# Designing a minibinder against EstR

The target is the HTH-type transcriptional regulator EstR.

Target sequence: MAALPSLRQLSYLVTLSETLHFTEAARRSFVTQSTLSGGIMELERLLGGVLVERDRQNVRLTPLGEQVVARARVLLADAQDLMRLSREMSEPLTGDLHLGIIPTIAPFILTQLLDEVHKQLPKIQLHLHEAQSEKIVERLEHGNLDMVVLALPFDTRGLKVADIAKENLYLVCNKHDKHSVNAHSLDDLDLSRLMLLEEGHCLRDHALSACPIGERKNDNRLKASSLPTLVEMVSSNLGFTLLPEIAINTHMLKFNDDLLVKEIENAPSRTLALITRKSTPLQSEFDVILDILKRITATLH

Starting binder: RFVIELPSDIEDLLALLRDHRDGAIGSLMFAAAELAREAGDPGPVRTPHGSAEATRSDDSITIPVVPDPDADR

Modelled complex:
Amino acid sequence: MAALPSLRQLSYLVTLSETLHFTEAARRSFVTQSTLSGGIMELERLLGGVLVERDRQNVRLTPLGEQVVARARVLLADAQDLMRLSREMSEPLTGDLHLGIIPTIAPFILTQLLDEVHKQLPKIQLHLHEAQSEKIVERLEHGNLDMVVLALPFDTRGLKVADIAKENLYLVCNKHDKHSVNAHSLDDLDLSRLMLLEEGHCLRDHALSACPIGERKNDNRLKASSLPTLVEMVSSNLGFTLLPEIAINTHMLKFNDDLLVKEIENAPSRTLALITRKSTPLQSEFDVILDILKRITATLH
Amino acid sequence: RFVIELPSDIEDLLALLRDHRDGAIGSLMFAAAELAREAGDPGPVRTPHGSAEATRSDDSITIPVVPDPDADR
Repeated sequence: MAALPSLRQLSYLVTLSETLHFTEAARRSFVTQSTLSGGIMELERLLGGVLVERDRQNVRLTPLGEQVVARARVLLADAQDLMRLSREMSEPLTGDLHLGIIPTIAPFILTQLLDEVHKQLPKIQLHLHEAQSEKIVERLEHGNLDMVVLALPFDTRGLKVADIAKENLYLVCNKHDKHSVNAHSLDDLDLSRLMLLEEGHCLRDHALSACPIGERKNDNRLKASSLPTLVEMVSSNLGFTLLPEIAINTHMLKFNDDLLVKEIENAPSRTLALITRKSTPLQSEFDVILDILKRITATLH
Repeated sequence: RFVIELPSDIEDLLALLRDHRDGAIGSLMFAAAELAREAGDPGPVRTPHGSAEATRSDDSITIPVVPDPDADR
């Protein structure tokens, strides 16, 4: 019967994947280079394959090594969750909580979320991280985040998902954009003029799920790095955008004389969701955060 | 105590926080971000709602916030 790899062997491989230098990986792991190298060689023996290729100046992972590292990060995150279980059962609702939120949600709920966490979870130290959906899911899987808020559809394979709210997207355009102001549905719009946040590739996909775009890569060279920049571009009639319901009553939109904000027929929609690892020891915190988010979004809708 | 880490543009952060200046946490964050824009070398800001300090890095703005536990009493 074959033995299982140890968490230590997996950790050595993961650390080496980050440094691409055996000596630096050994330093970060608090062992000698020979110990780290030996641990990785034993892992290769157990798996029956080469994970790391070495020459005098280059260390790199094999294709197998890359897949093993990805799986090892999840296993190590689960082991860290196991280490937290006893404390969570005896002292729930305390300690550090790392929450990731995507840019098309975070700014609209941020201060209400912080106020409610301050009131209802006073012993929690909340660490809030904003990043695109791909990044925050990766950080969640790897144990760098405890929970994330994002929008569905999105591939959440292997994660625990709870719906917060469903919301429609609204047309936002310059009021003199004669092609956009007369739109009654998404089909009336010139999609080559659709402007999105850089992160908004997911939001663009939500908007366009029924409309094939094909290979029109150069039509979207105008991308905004931030919501205020996106709104300024639309205000200057460079194109139109679709923004979620939680965003439309902000000062930036409500008091901008150049903008039209409009509900369209058969509007694209998204579902806001709270997501964590299935192994999470933070069920109590998850339930409270979920309730807070549901109430905030209900207020904003 | 909160630690908020956001992507990078102080003017964009201020524009978004404008809607939240009337709240306890929002006013702290807005004051801290405004000081960081003006000073470039932010010290902590203190209000009746607590304290906050914004620091900027290459790709994020980090705002530790220490709310006053008695502020709404």

All structures and binding effects here are computed rather than measured.

The first variant is Leu16Phe/Ile25Phe, on the binder's first and second helices. Leu16 touches target Pro107 and Pro228, and Ile25 touches target Leu114 and Asp115. Is binding up, down or flat?

Prediction: About flat, so the starting design stays. Phe16 adds target Phe108, Leu227 and Met252, and Phe25 adds target His118, but the extra contacts bring no clear benefit.

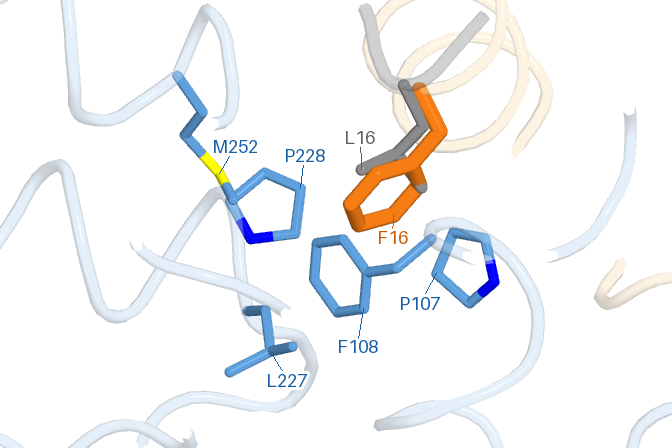
Leu16Phe near target Pro107, Phe108 and Pro228, with the old side chain gray, the new one orange and target residues blue. Each close-up shows one of several predicted models, with close polar atoms joined by dashes; only those that persist from model to model count as bonds in the text.

In the binder's first helix, Asp12 hydrogen-bonds to target Ser226 and touches Pro228, while binder Arg18 rests against target His251. Is Asp12Gln/Arg18Tyr bad news for binding?

Prediction: Neither good nor bad, and the pair is dropped. Both new residues keep the old contacts, suggesting that neither charge is essential.

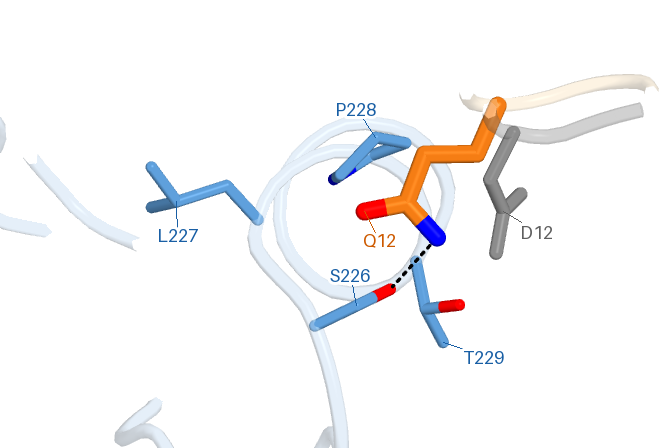
Asp12Gln beside target Ser226 and Pro228.

Leu16Trp/Ile25Met changes the binder's leucine by target Pro107 and Pro228 and its isoleucine by target Leu114 and Asp115. Does it loosen the binder's hold?

Prediction: Yes, the hold is reduced. The binder cannot be placed reliably, though one guess is that tryptophan is too bulky where phenylalanine fits.

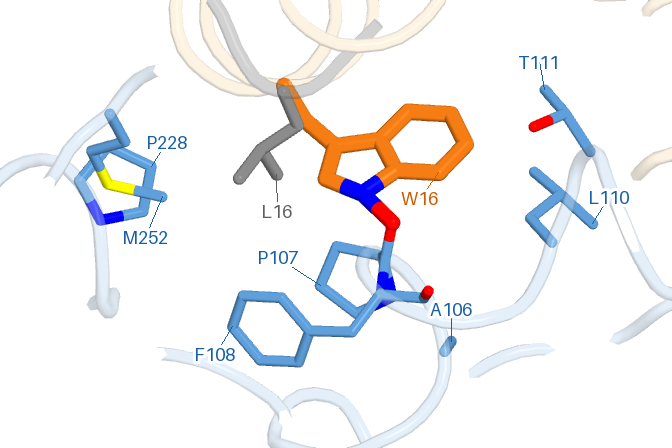
Leu16Trp among target Pro107, Phe108 and Pro228.

Glu5, in the binder's first strand, makes backbone hydrogen bonds with target Leu128 and Glu130 and also bonds to His129. Binder Asp12 bonds to target Ser226. Does Glu5Tyr/Asp12Ile weaken the interaction?

Prediction: Yes, greatly, and no trustworthy bound structure emerges. Lost polar contacts may be responsible, at either position.

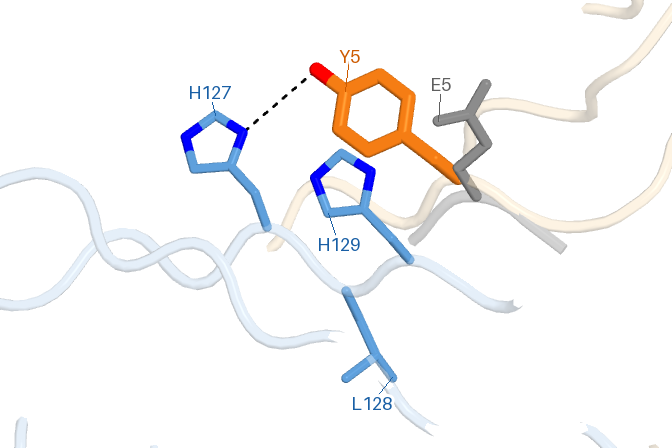
Glu5Tyr beside target His127, Leu128 and His129.

In the loop after that strand, binder Pro7 touches target Glu130, while binder Ser8 has no lasting partner. Does Pro7Gln/Ser8Met send binding up, down or nowhere?

Prediction: Far up, making this the best design so far. Gln7 adds a hydrogen bond involving backbone with target Glu130, and Met8 reaches target Pro107. Binder Leu6 gains target Leu110, while binder Asp19 loses target Thr250. A freer backbone and added nonpolar contact could both help.

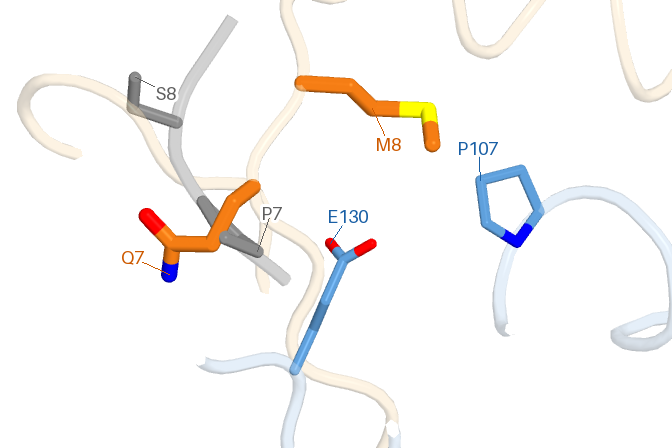
Pro7Gln/Ser8Met with target Pro107 and Glu130.

On the binder's strand, Phe2 nestles against target Leu114, Val117, His118 and Leu126, and Ile4 against target Leu114 and Leu128. Is Phe2Pro/Ile4Tyr bad news for binding?

Prediction: Yes, very bad news, with no dependable placement. Proline may distort the strand, and tyrosine may crowd a nonpolar surface.

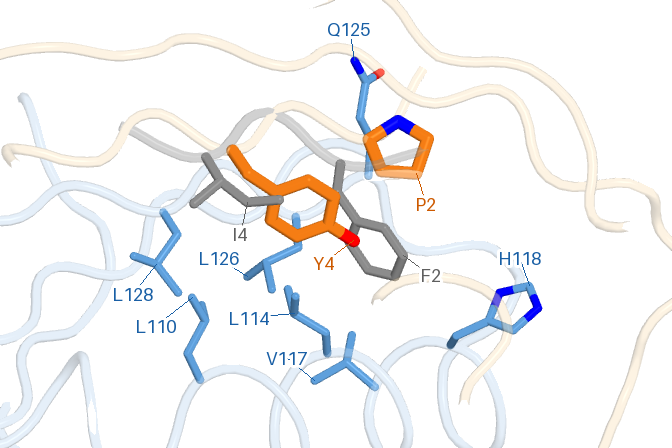
Phe2Pro/Ile4Tyr among target Leu114, Val117, Leu126 and Leu128.

Phe2Leu/Glu5Asn changes that same binder phenylalanine and the glutamate paired with target Leu128 and Glu130. Does it reduce the binder's hold?

Prediction: Yes, the hold slackens. Asn5 keeps the backbone pairing, but Leu2 misses target Val117 and His118, and binder Leu6 loses target Leu110. Leucine's shorter reach may be part of the cost.

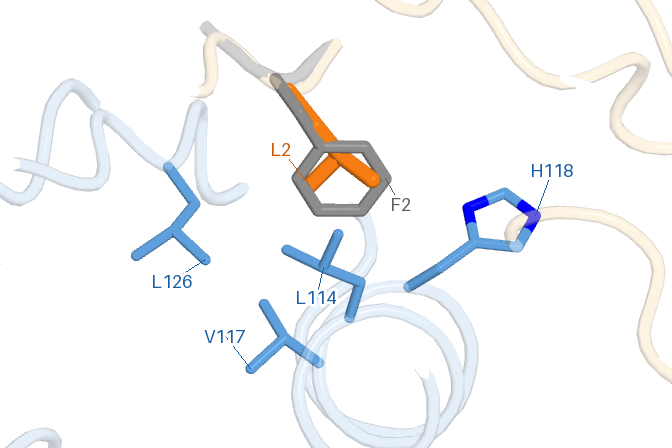
Phe2Leu with target Leu114, Val117, His118 and Leu126.

Binder Val3 pairs with the backbone of target Leu126 and Leu128 and touches His127. On the first helix, binder Asp19 now only grazes target His251 and Phe255. Does Val3Gln/Asp19Arg weaken the interaction?

Prediction: Yes, it does. Gln3 keeps valine's contacts and Arg19 leans on target His251, but binder Ile4 loses target Leu128. Glutamine may support the strand less well than beta-branched valine.

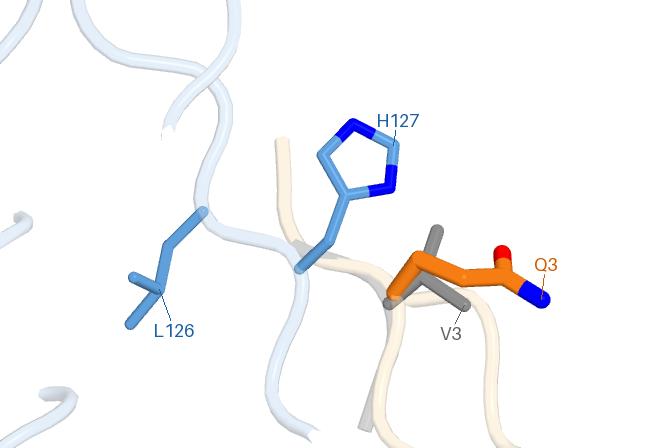
Val3Gln beside target Leu126 and His127.

Val3Ile/Asp72Pro alters the same binder valine by target His127, plus a loop residue with no stable target contact. Is binding up, down or flat?

Prediction: Essentially flat, and neither replacement is kept. Contacts are unchanged, plausibly because isoleucine is also beta-branched and suits a strand.

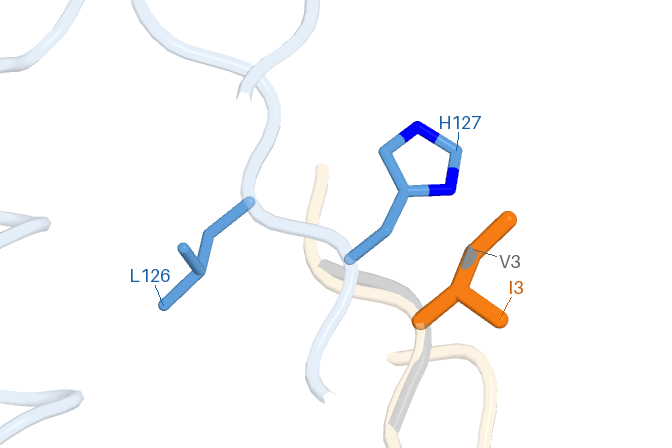
Val3Ile beside target Leu126 and His127.

Binder Met8 and Leu16 both touch target Pro107 in the best design so far. Is Met8Phe/Leu16Tyr bad news for binding?

Prediction: Yes, it is. Phe8 adds target Glu130, and Tyr16 adds target Phe108 and Pro228, so the contacts alone do not explain the decline. Burying tyrosine's hydroxyl might be costly.

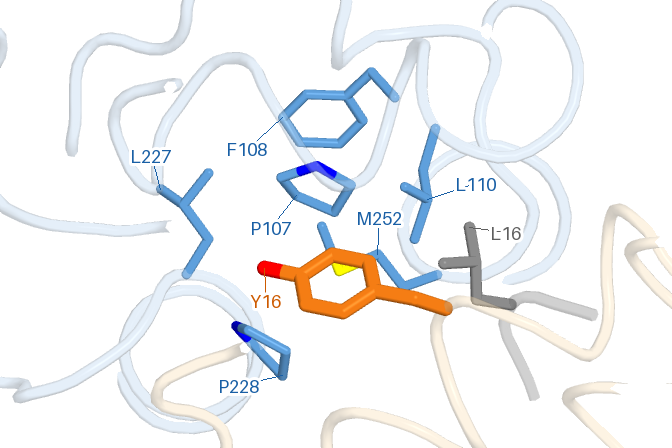
Leu16Tyr among target Pro107, Phe108 and Pro228.

The binder's strand residue Leu6 lies against target Leu110 and Glu130, while its Asp19 skims target His251 and Phe255. Does Leu6Met/Asp19Lys loosen the hold?

Prediction: Yes, the hold is reduced. Met6 keeps leucine's partners and Lys19 meets target His251, leaving no obvious cause. Both variants with a positive residue at 19 fare worse, though neither isolates it.

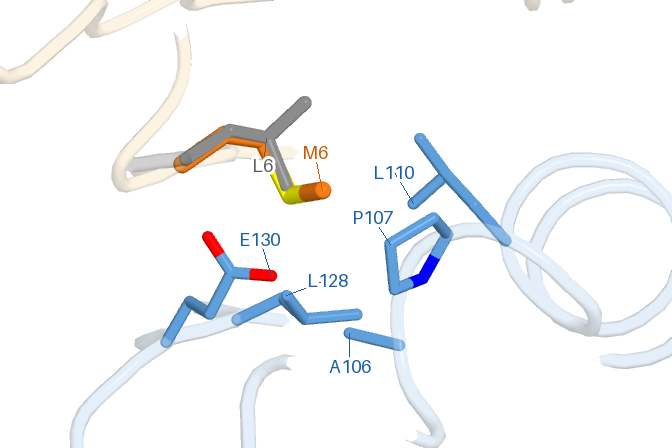
Leu6Met near target Leu110 and Glu130.

Leu16Phe/Ile25Phe returns, now alongside binder Gln7 and Met8. Here Leu16 touches target Pro107, and Ile25 touches target Leu114 and Asp115. Does the pair weaken the interaction?

Prediction: No, it tightens, and this becomes the best design so far. Phe16 adds target Phe108, Pro228 and Met252, and Phe25 adds target His118. Target Leu110 trades binder Leu6 for Ile4. The rings probably cover nonpolar surface more fully, but since the same pair is neutral in the starting design, its value appears to depend on the altered loop.

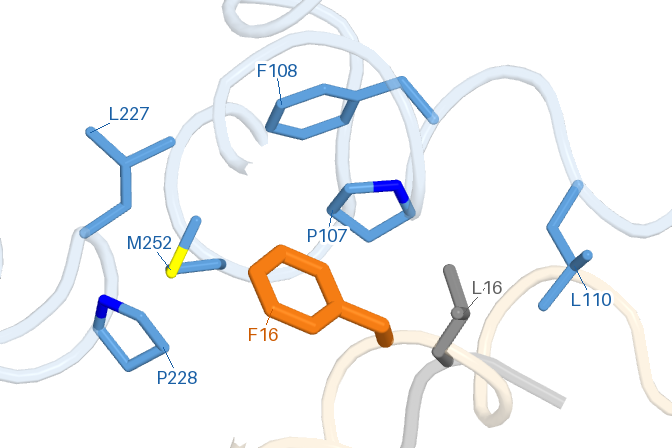
Leu16Phe among target Pro107, Phe108, Pro228 and Met252.

Binder Arg18 rests against target His251, and binder Gly23, in the loop between the helices, has no regular partner. With Arg18Gln/Gly23Glu, is binding up, down or flat?

Prediction: Up, and both replacements carry forward. Gln18 still touches target His251, while Glu23 hydrogen-bonds to target Thr111. That bond is a plausible contributor, although the two effects cannot be separated.

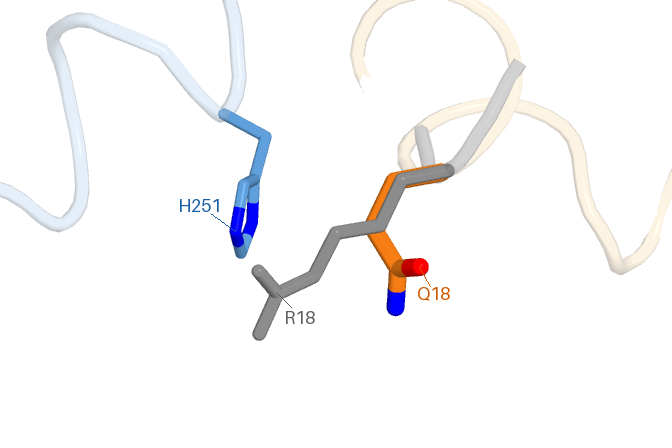
Arg18Gln beside target His251.

Binder Glu5 pairs with the target strand and bonds to its His129, while Leu17 on the binder's first helix just brushes target Thr111. Is Glu5Tyr/Leu17Tyr bad news for binding?

Prediction: Yes, very bad, and the bound arrangement is uncertain. Both variants containing Tyr5 fall sharply, which casts suspicion on it without proving the case.

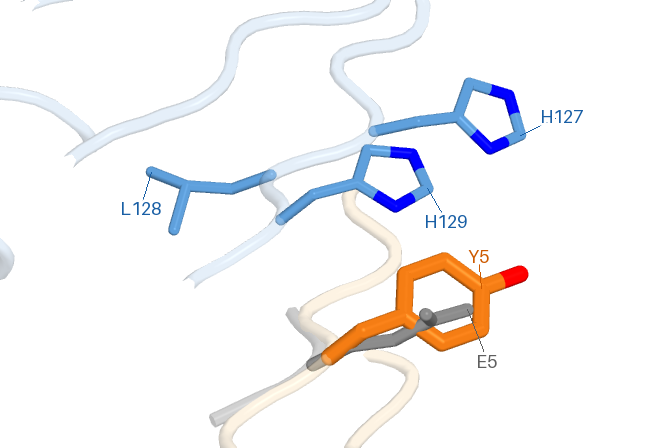
Glu5Tyr near target His127, Leu128 and His129.

Binder Val3 sits against target His127, and His20 on the binder's first helix hydrogen-bonds to target Thr111. Does Val3Leu/His20Tyr reduce the hold?

Prediction: Yes, severely, leaving no reliable structure to inspect. Leucine lacks beta-branching, and tyrosine may be too long to reproduce histidine's bond.

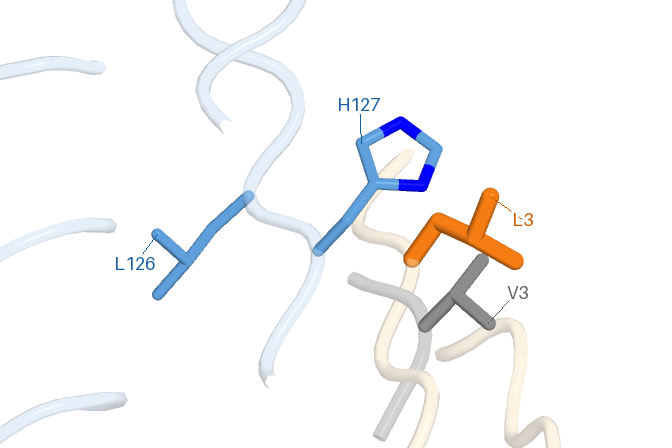
Val3Leu beside target Leu126 and His127.

Binder Glu5 bonds to target His129, and binder Gln7 to target Glu130. Does Glu5Asn/Gln7Thr weaken the interaction?

Prediction: Yes, greatly. The backbone bonds survive at both positions, but the bond to target His129 disappears. Shorter, uncharged asparagine may be a poor substitute for glutamate, though Thr7 could share the blame.

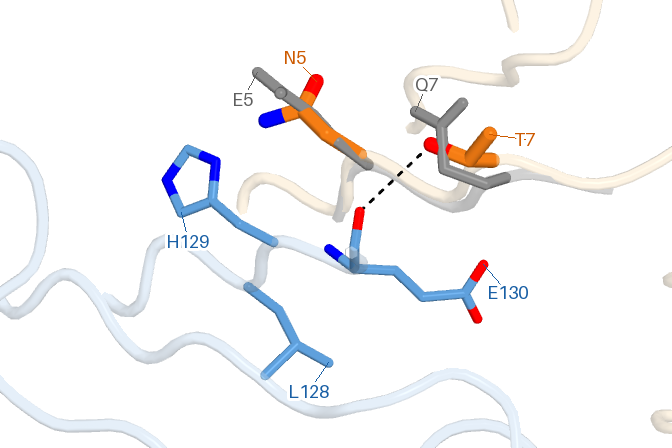
Glu5Asn/Gln7Thr with target Leu128, His129 and Glu130.

The best design overall is Pro7Gln/Ser8Met/Leu16Phe/Arg18Gln/Gly23Glu/Ile25Phe. It is predicted to bind far better than the starting binder, with a confidently modelled interface.

Final binder: RFVIELQMDIEDLLAFLQDHRDEAFGSLMFAAAELAREAGDPGPVRTPHGSAEATRSDDSITIPVVPDPDADR

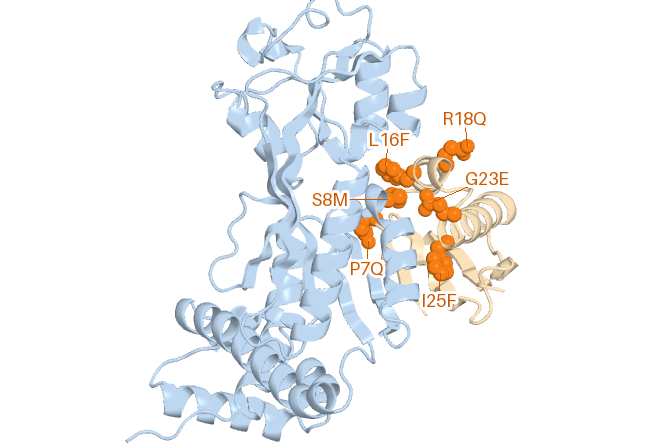
The final complex, with the target pale blue, the binder pale orange and the changed side chains as orange spheres.

The predictions favor a binder whose first strand pairs with target Leu126 through Glu130. That strand does best with phenylalanine at 2, beta-branched valine or isoleucine at 3, aliphatic residues at 4 and 6, and glutamate at 5 facing target His129. Glutamine at 7 and methionine at 8 suit the following loop. With those present, binder Phe16 and Phe25 are favored together, covering the target around Pro107 and Leu114 respectively.

Polar binder residues complete the modelled interface: Asp12 by target Ser226, Gln18 and Asp19 by target His251, and His20 and Glu23 by target Thr111. The predictions discourage proline or leucine at binder position 2, glutamine or leucine at 3, tyrosine or asparagine at 5, tryptophan or tyrosine at 16, positive charge at 19, and tyrosine at 4, 17 or 20. Each warning is tentative, because every replacement comes paired with another.